The target is a DUF6491 family protein from Paraglaciecola.

Target sequence: MNILKVTSVSVGVLILTSCSSLGVNLPSHDELLRMETEQDGRACVRQRSIRGYGSLDDDVISISSSGKKRYYLATTFMNCNSLLTSFKAGFKGDFFEVCGGRNDKIITSDEACPIKSIFEFENREAAFAAYERVEKTRDDLRADAKKEQEEKEKTLKNSAD

Starting binder sequence: NGPGGPAYLLHPDTEALARWARDNGVHAQIDGDYVVAFAPSDVSKEEARRLMDRVWQWAEDNE

Every structure and binding outcome described here comes from computational prediction, and none has been measured.

Trial 1 makes the replacement E63Q in the starting minibinder, which serves as the template until a variant outranks it. E63 ends the binder chain, where it lies against target R51 and forms a salt bridge with it. Predicted binding is essentially unchanged. The neutral Q63 has no lasting contact with the target, which suggests that this terminal salt bridge contributes little. The template keeps E63.

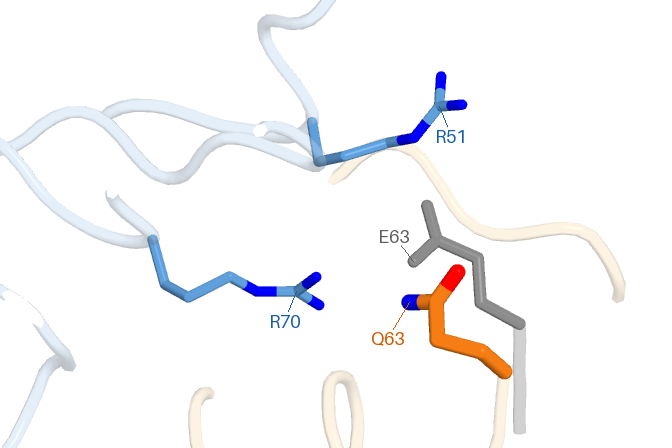
E63Q beside target R51 and R70, with the old side chain in gray, the new one in orange and target residues in blue. Dashes in these pictures mark polar contacts in a single prediction; the text goes by what most predictions agree on, which may be fewer bonds.

Trial 2 tests W56I in the binder's second helix, where the tryptophan rests against target G52, Y53, S64 and R124. The replacement is predicted to weaken binding greatly. The binder can no longer be placed on the target with confidence, probably because isoleucine cannot cover the surface spanned by the broad indole ring.

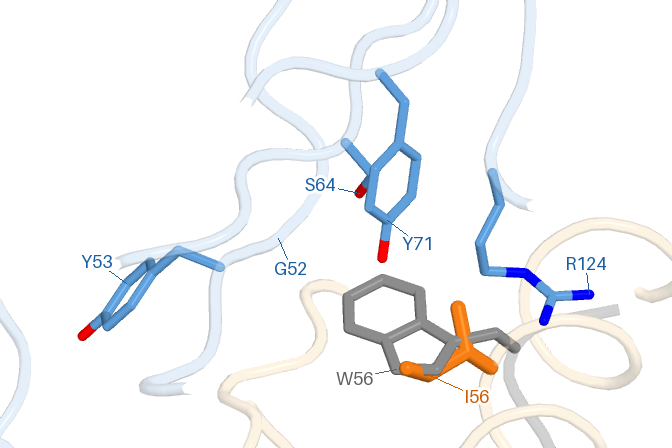
W56I with target G52, Y53, S64, Y71 and R124.

Trial 3 introduces L10I in the binder's first strand. L10 forms a backbone hydrogen bond with the backbone of target R51 and also packs against that residue. Predicted binding stays about the same, and L10 is retained. I10 preserves both interactions, while binder N1 gains a hydrogen bond to target S55. A pairing made through the main chain would be expected to tolerate such a modest change.

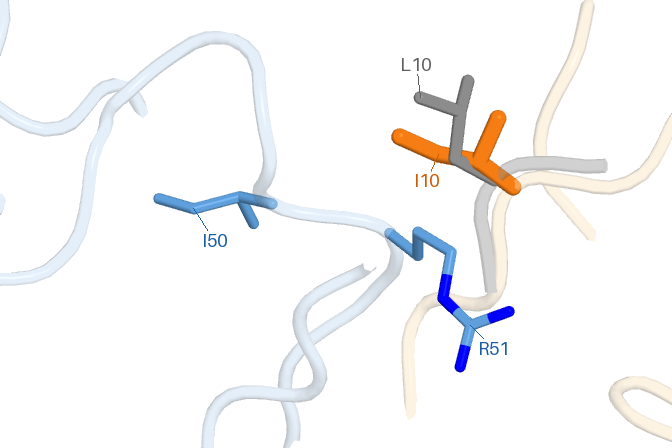
L10I next to target I50 and R51.

Trial 4, W56E, puts an acidic side chain in place of the ring that contacts target G52, Y53, S64 and R124. The variant is predicted to bind worse, and no reliable bound arrangement emerges. Glutamate could in principle pair with target R124, but any such attraction apparently fails to make up for the lost packing.

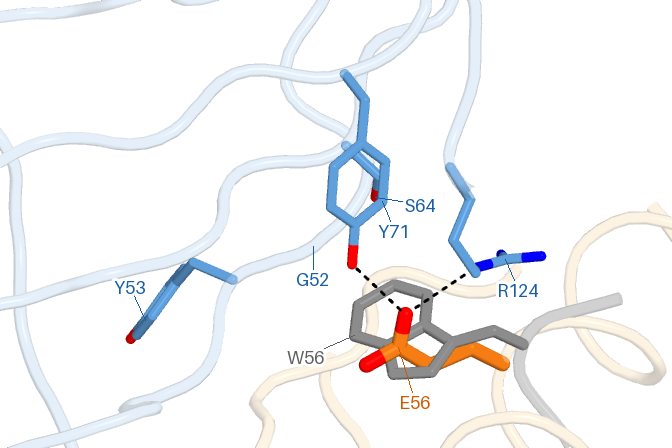
W56E among target G52, Y53, S64, Y71 and R124.

In trial 5 the replacement is G2D, in the binder's N-terminal loop, where the glycine only grazes target S55, L56 and D57. Predicted binding is reduced. The modelled complex is too uncertain to assign new contacts. One possible cause is repulsion between the added carboxylate and target D57.

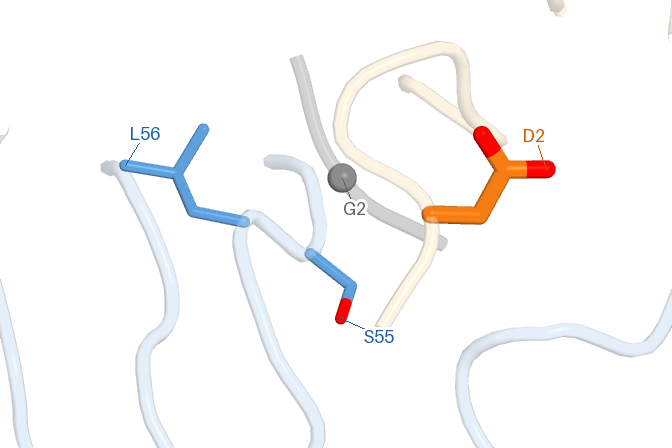
G2D near target S55 and L56.

Trial 6 tries W56V, setting a small branched residue where tryptophan meets target G52, Y53, S64 and R124. This is predicted to weaken binding, and the binder's placement becomes uncertain. With valine, isoleucine and glutamate all ranking below tryptophan, the site seems to call for a large, flat side chain, and hydrophobic character alone appears insufficient.

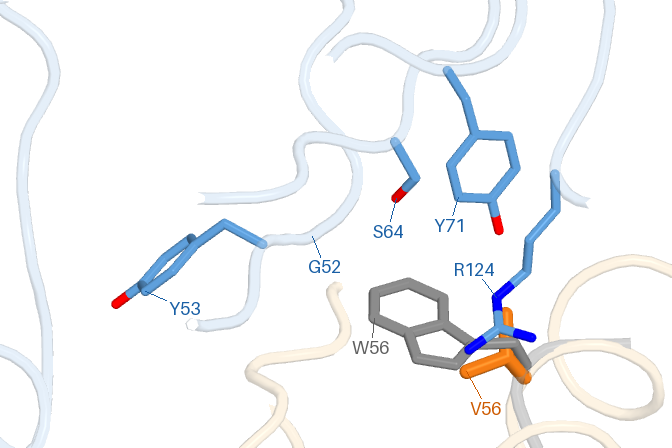
W56V with target G52, Y53, S64, Y71 and R124 around it.

Trial 7 combines D53G and Q57F in the second helix. Binder D53 engages target R124 through a salt bridge and a backbone hydrogen bond, and binder Q57 lightly touches target R124 and E125. Together the replacements reduce predicted binding, leaving no dependable model of the contacts. Glycine removes a polar partner for the arginine and may loosen the helix, while phenylalanine brings a nonpolar ring near charged residues. Either or both could be responsible.

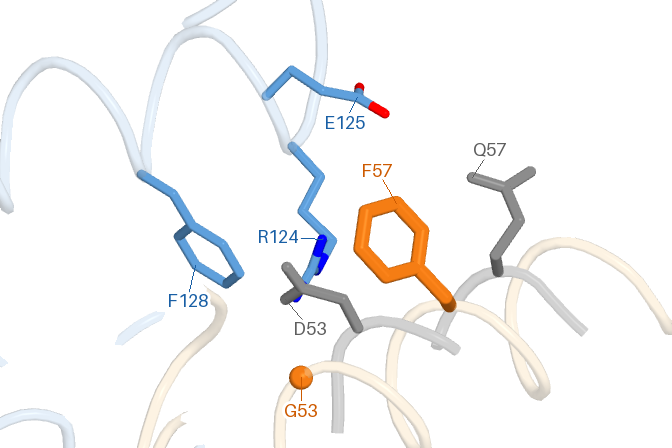
D53G and Q57F facing target R124, E125 and F128.

Trial 8 makes M52I, at a position in the same helix that has no persistent contact with the target. The variant is predicted to bind about as well as the template and is not kept. I52 also stays clear of the target. Elsewhere, binder G5 gains a backbone hydrogen bond with target S55 and binder R49 loses its salt bridge to target E132, shifts that may offset each other.

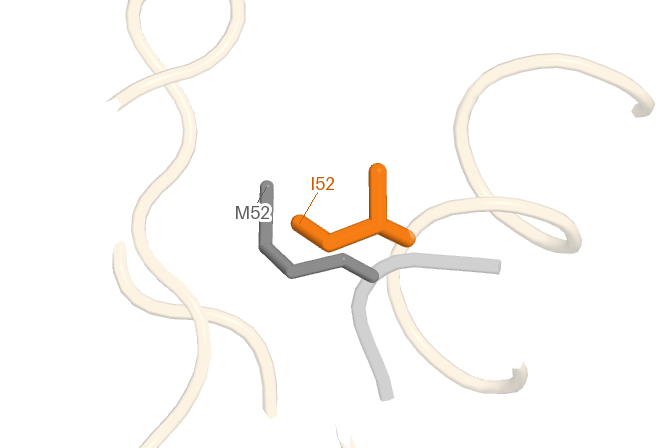
M52I, with no target residue near enough to be drawn.

Trial 9, G2W, exchanges the loop glycine that skims target S55, L56 and D57 for tryptophan. There is no appreciable change in predicted binding, so the starting design remains the template. W2 finds no stable partner, although binder G5 gains a backbone hydrogen bond with target S55 and binder Y8 gains a hydrogen bond to the backbone of target F87. Since so large a residue is tolerated, the G2D result more likely reflects charge than crowding.

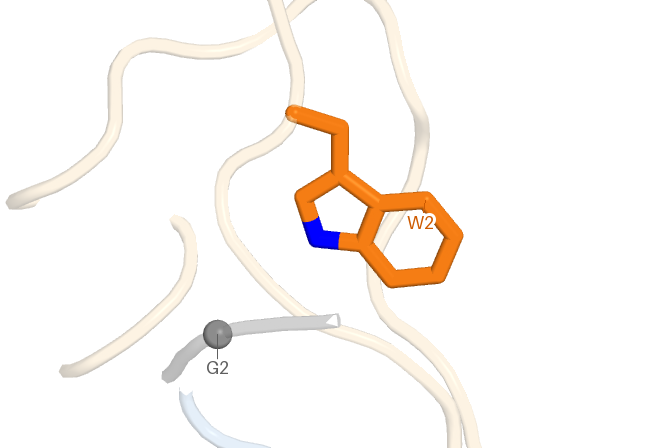
G2W, with the old binder overlaid on the new pose and no target residue close enough to show.

Trial 10 pairs V36E, in the third strand, with D53N. Binder V36 makes no sustained target contact, whereas D53 has its salt bridge and backbone hydrogen bond to target R124. Predicted binding is improved, and this variant becomes the template. E36 now packs against target F87, and N53 hydrogen bonds to target R124. Binder P3 and P6 also settle against target F128 and F87 respectively, binder D31 forms a salt bridge with target K88, and binder Y8 loses its hydrogen bond to the backbone of target S86. Closer engagement of the target's F87 and K88 loop may explain the gain, but neither replacement can be credited alone.

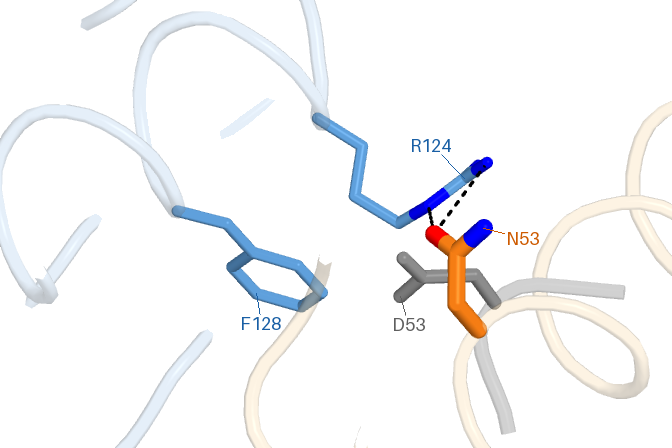
D53N beside target R124 and F128.

Trial 11 applies E36Y to the new template, replacing the glutamate that leans on target F87. Predicted binding holds about level, and E36 stays. Y36 contacts target L84 instead, and binder P6 likewise moves from F87 to L84. At target K88, packing by binder Y34 appears while the salt bridge from binder D31 disappears. This looks like an exchange between contacts of similar value.

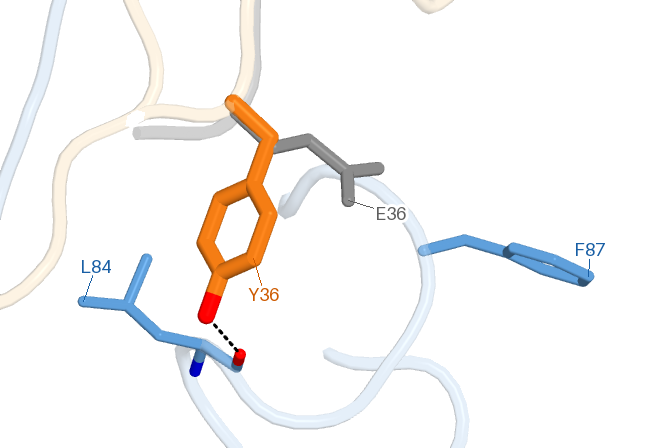
E36Y with target L84 and F87.

Trial 12 tests E60Y, late in the second helix, where the glutamate forms a salt bridge with target R124. The variant is predicted to bind far worse. Y60 packs against target R70 and hydrogen bonds to it, and binder N53 adds packing on target R124. These contacts seem to be a poor substitute for the charge pair.

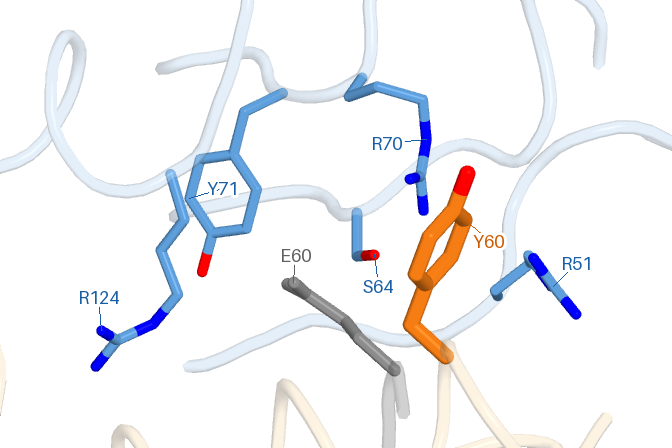
E60Y amid target R51, S64, R70, Y71 and R124.

Trial 13 introduces A37Y in the third strand, at an alanine in only marginal contact with target F87. The replacement is predicted to weaken binding. Y37 itself makes no consistent target contact. Binder P3 leaves target F128, while binder G5 gains a backbone hydrogen bond with target S55, and binder P6 and R49 gain packing on target L84 and Y131 respectively. These changes do not clearly explain the loss.

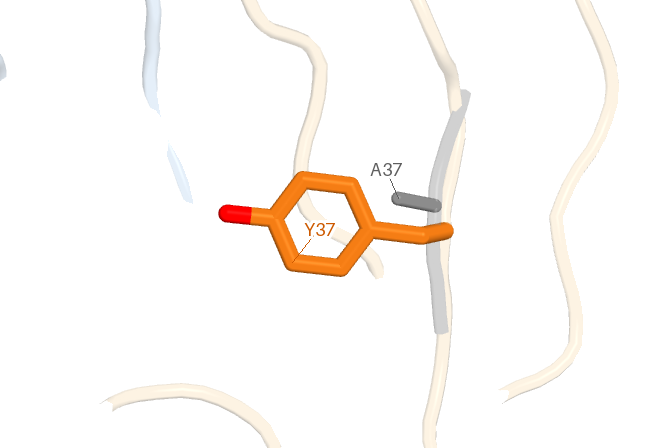
A37Y, with no target residue within drawing range.

Trial 14, E60H, places histidine at the position that pairs with target R124. Predicted binding is reduced, and the template keeps E60. H60 hydrogen bonds to target S64, and binder N1 comes to rest on target L56. Histidine and tyrosine each find another partner yet rank lower, which points to the negative charge as the useful feature here.

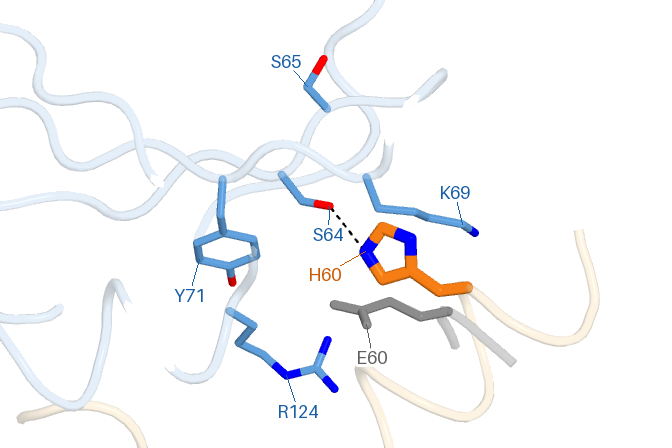
E60H with target S64, S65, K69, Y71 and R124.

Trial 15 makes L10F at the first-strand leucine that lies against target R51 and pairs with its backbone. The variant is predicted to bind much as the template does and is not carried forward. F10 reproduces both interactions, so the aromatic ring appears to add nothing to what leucine provides.

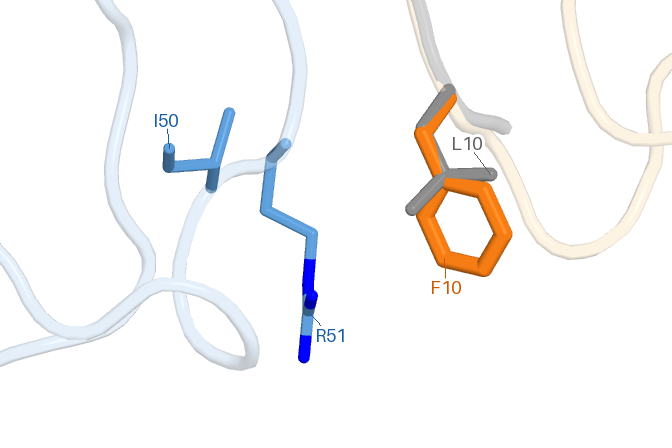
L10F alongside target I50 and R51.

Trial 16 tests F38S in the third strand, where the binder's phenylalanine presses against target F87. The replacement is predicted to strengthen binding and joins the template. S38 only brushes F87, so the contacts alone do not account for the improvement. The bulky ring may have hindered the fit against this target loop, even though aromatic pairs are often favorable.

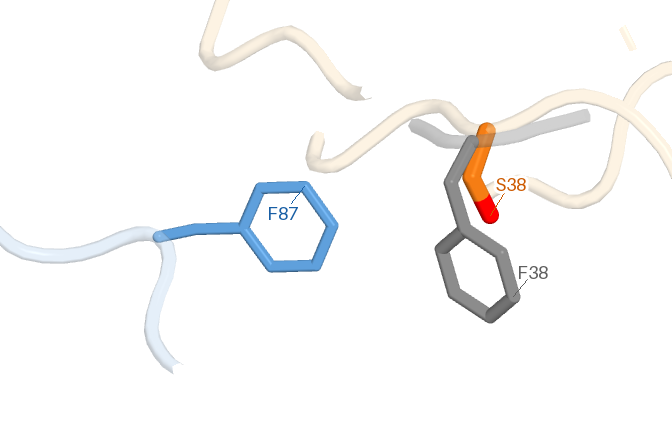
F38S opposite target F87.

Trial 17 introduces G5L in the N-terminal loop, at a glycine that makes only glancing contact with target S55. Predicted binding is greatly improved, and the variant becomes the template. L5 packs against target S55 and L56. Binder P6 adds contacts with target L84 and S86, and binder S38 closes in on target F87. Meanwhile, binder G2 loses a backbone hydrogen bond with target L56, and binder P3 leaves target F128 and Y131. Leucine probably anchors the loop by supplying nonpolar surface and restricting a flexible backbone, outweighing the losses nearer the chain's end.

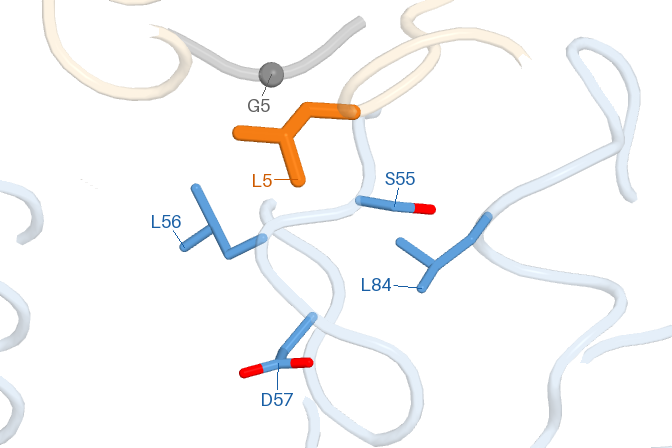
G5L with target S55, L56, D57 and L84.

Trial 18 combines P3A and L10N. In the binder's loop, P3 scarcely reaches target L84, while L10 has its backbone pairing and packing with target R51. Predicted binding is about unchanged, and neither replacement is adopted. A3 remains at the fringe of L84, and N10 maintains both interactions with R51. This supports the view that position 10 works mainly through its backbone and that position 3 is peripheral in this template.

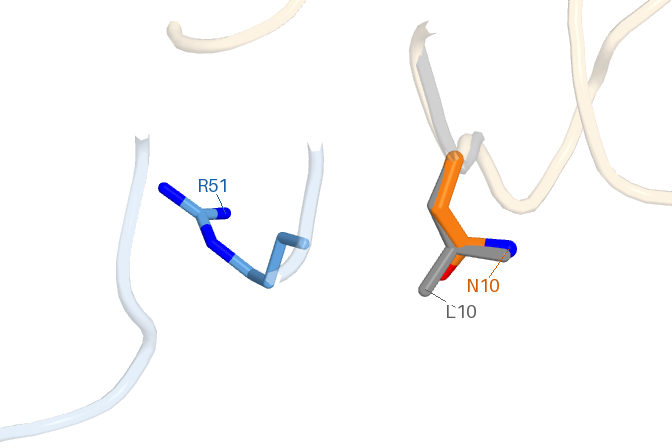
L10N next to target R51.

The highest-ranked design in the series is the trial 17 variant, which carries G5L, V36E, F38S and D53N. It is predicted to bind far better than the starting design, and its interface is modelled with confidence.

Final binder sequence: NGPGLPAYLLHPDTEALARWARDNGVHAQIDGDYVEASAPSDVSKEEARRLMNRVWQWAEDNE

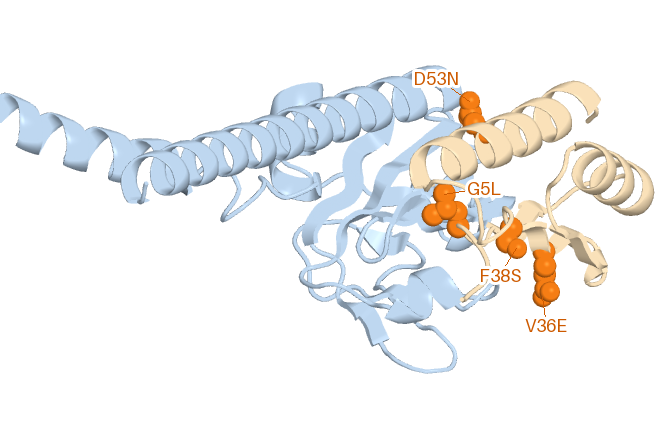
The whole final complex, with the target in pale blue, the binder in pale orange and side chains that differ from the start as orange spheres.

Against this target, the predictions favor a binder that pairs backbone to backbone with a target strand, as binder P6, Y8 and L10 do with target S55, Y53 and R51. The side chain at position 10 can vary, with isoleucine, phenylalanine and asparagine all tolerated. Nonpolar packing beside this pairing appears to matter more: leucine is strongly preferred to glycine at binder position 5, against target S55 and L56, and tryptophan outranks every alternative tried at position 56, against target G52, Y53, S64 and R124.

Around target R124, the predictions favor an acidic residue at binder position 60, accompanied in the best design by hydrogen bonds from N53 and Q57. Target F87 is met by binder P6, Y8, E36 and S38, with a small side chain preferred at 38 and either glutamate or tyrosine acceptable at 36. The final model also has salt bridges from binder D31 to target K88, binder K45 to target D57, and binder R49 to target E132 and E135, though no trial replaces these residues. The salt bridge from binder E63 appears dispensable.

The predictions disfavor smaller aliphatic or acidic residues at binder position 56, uncharged rings at 60, aspartate at 2, a bulky tyrosine at 37, and the combination of glycine at 53 with phenylalanine at 57.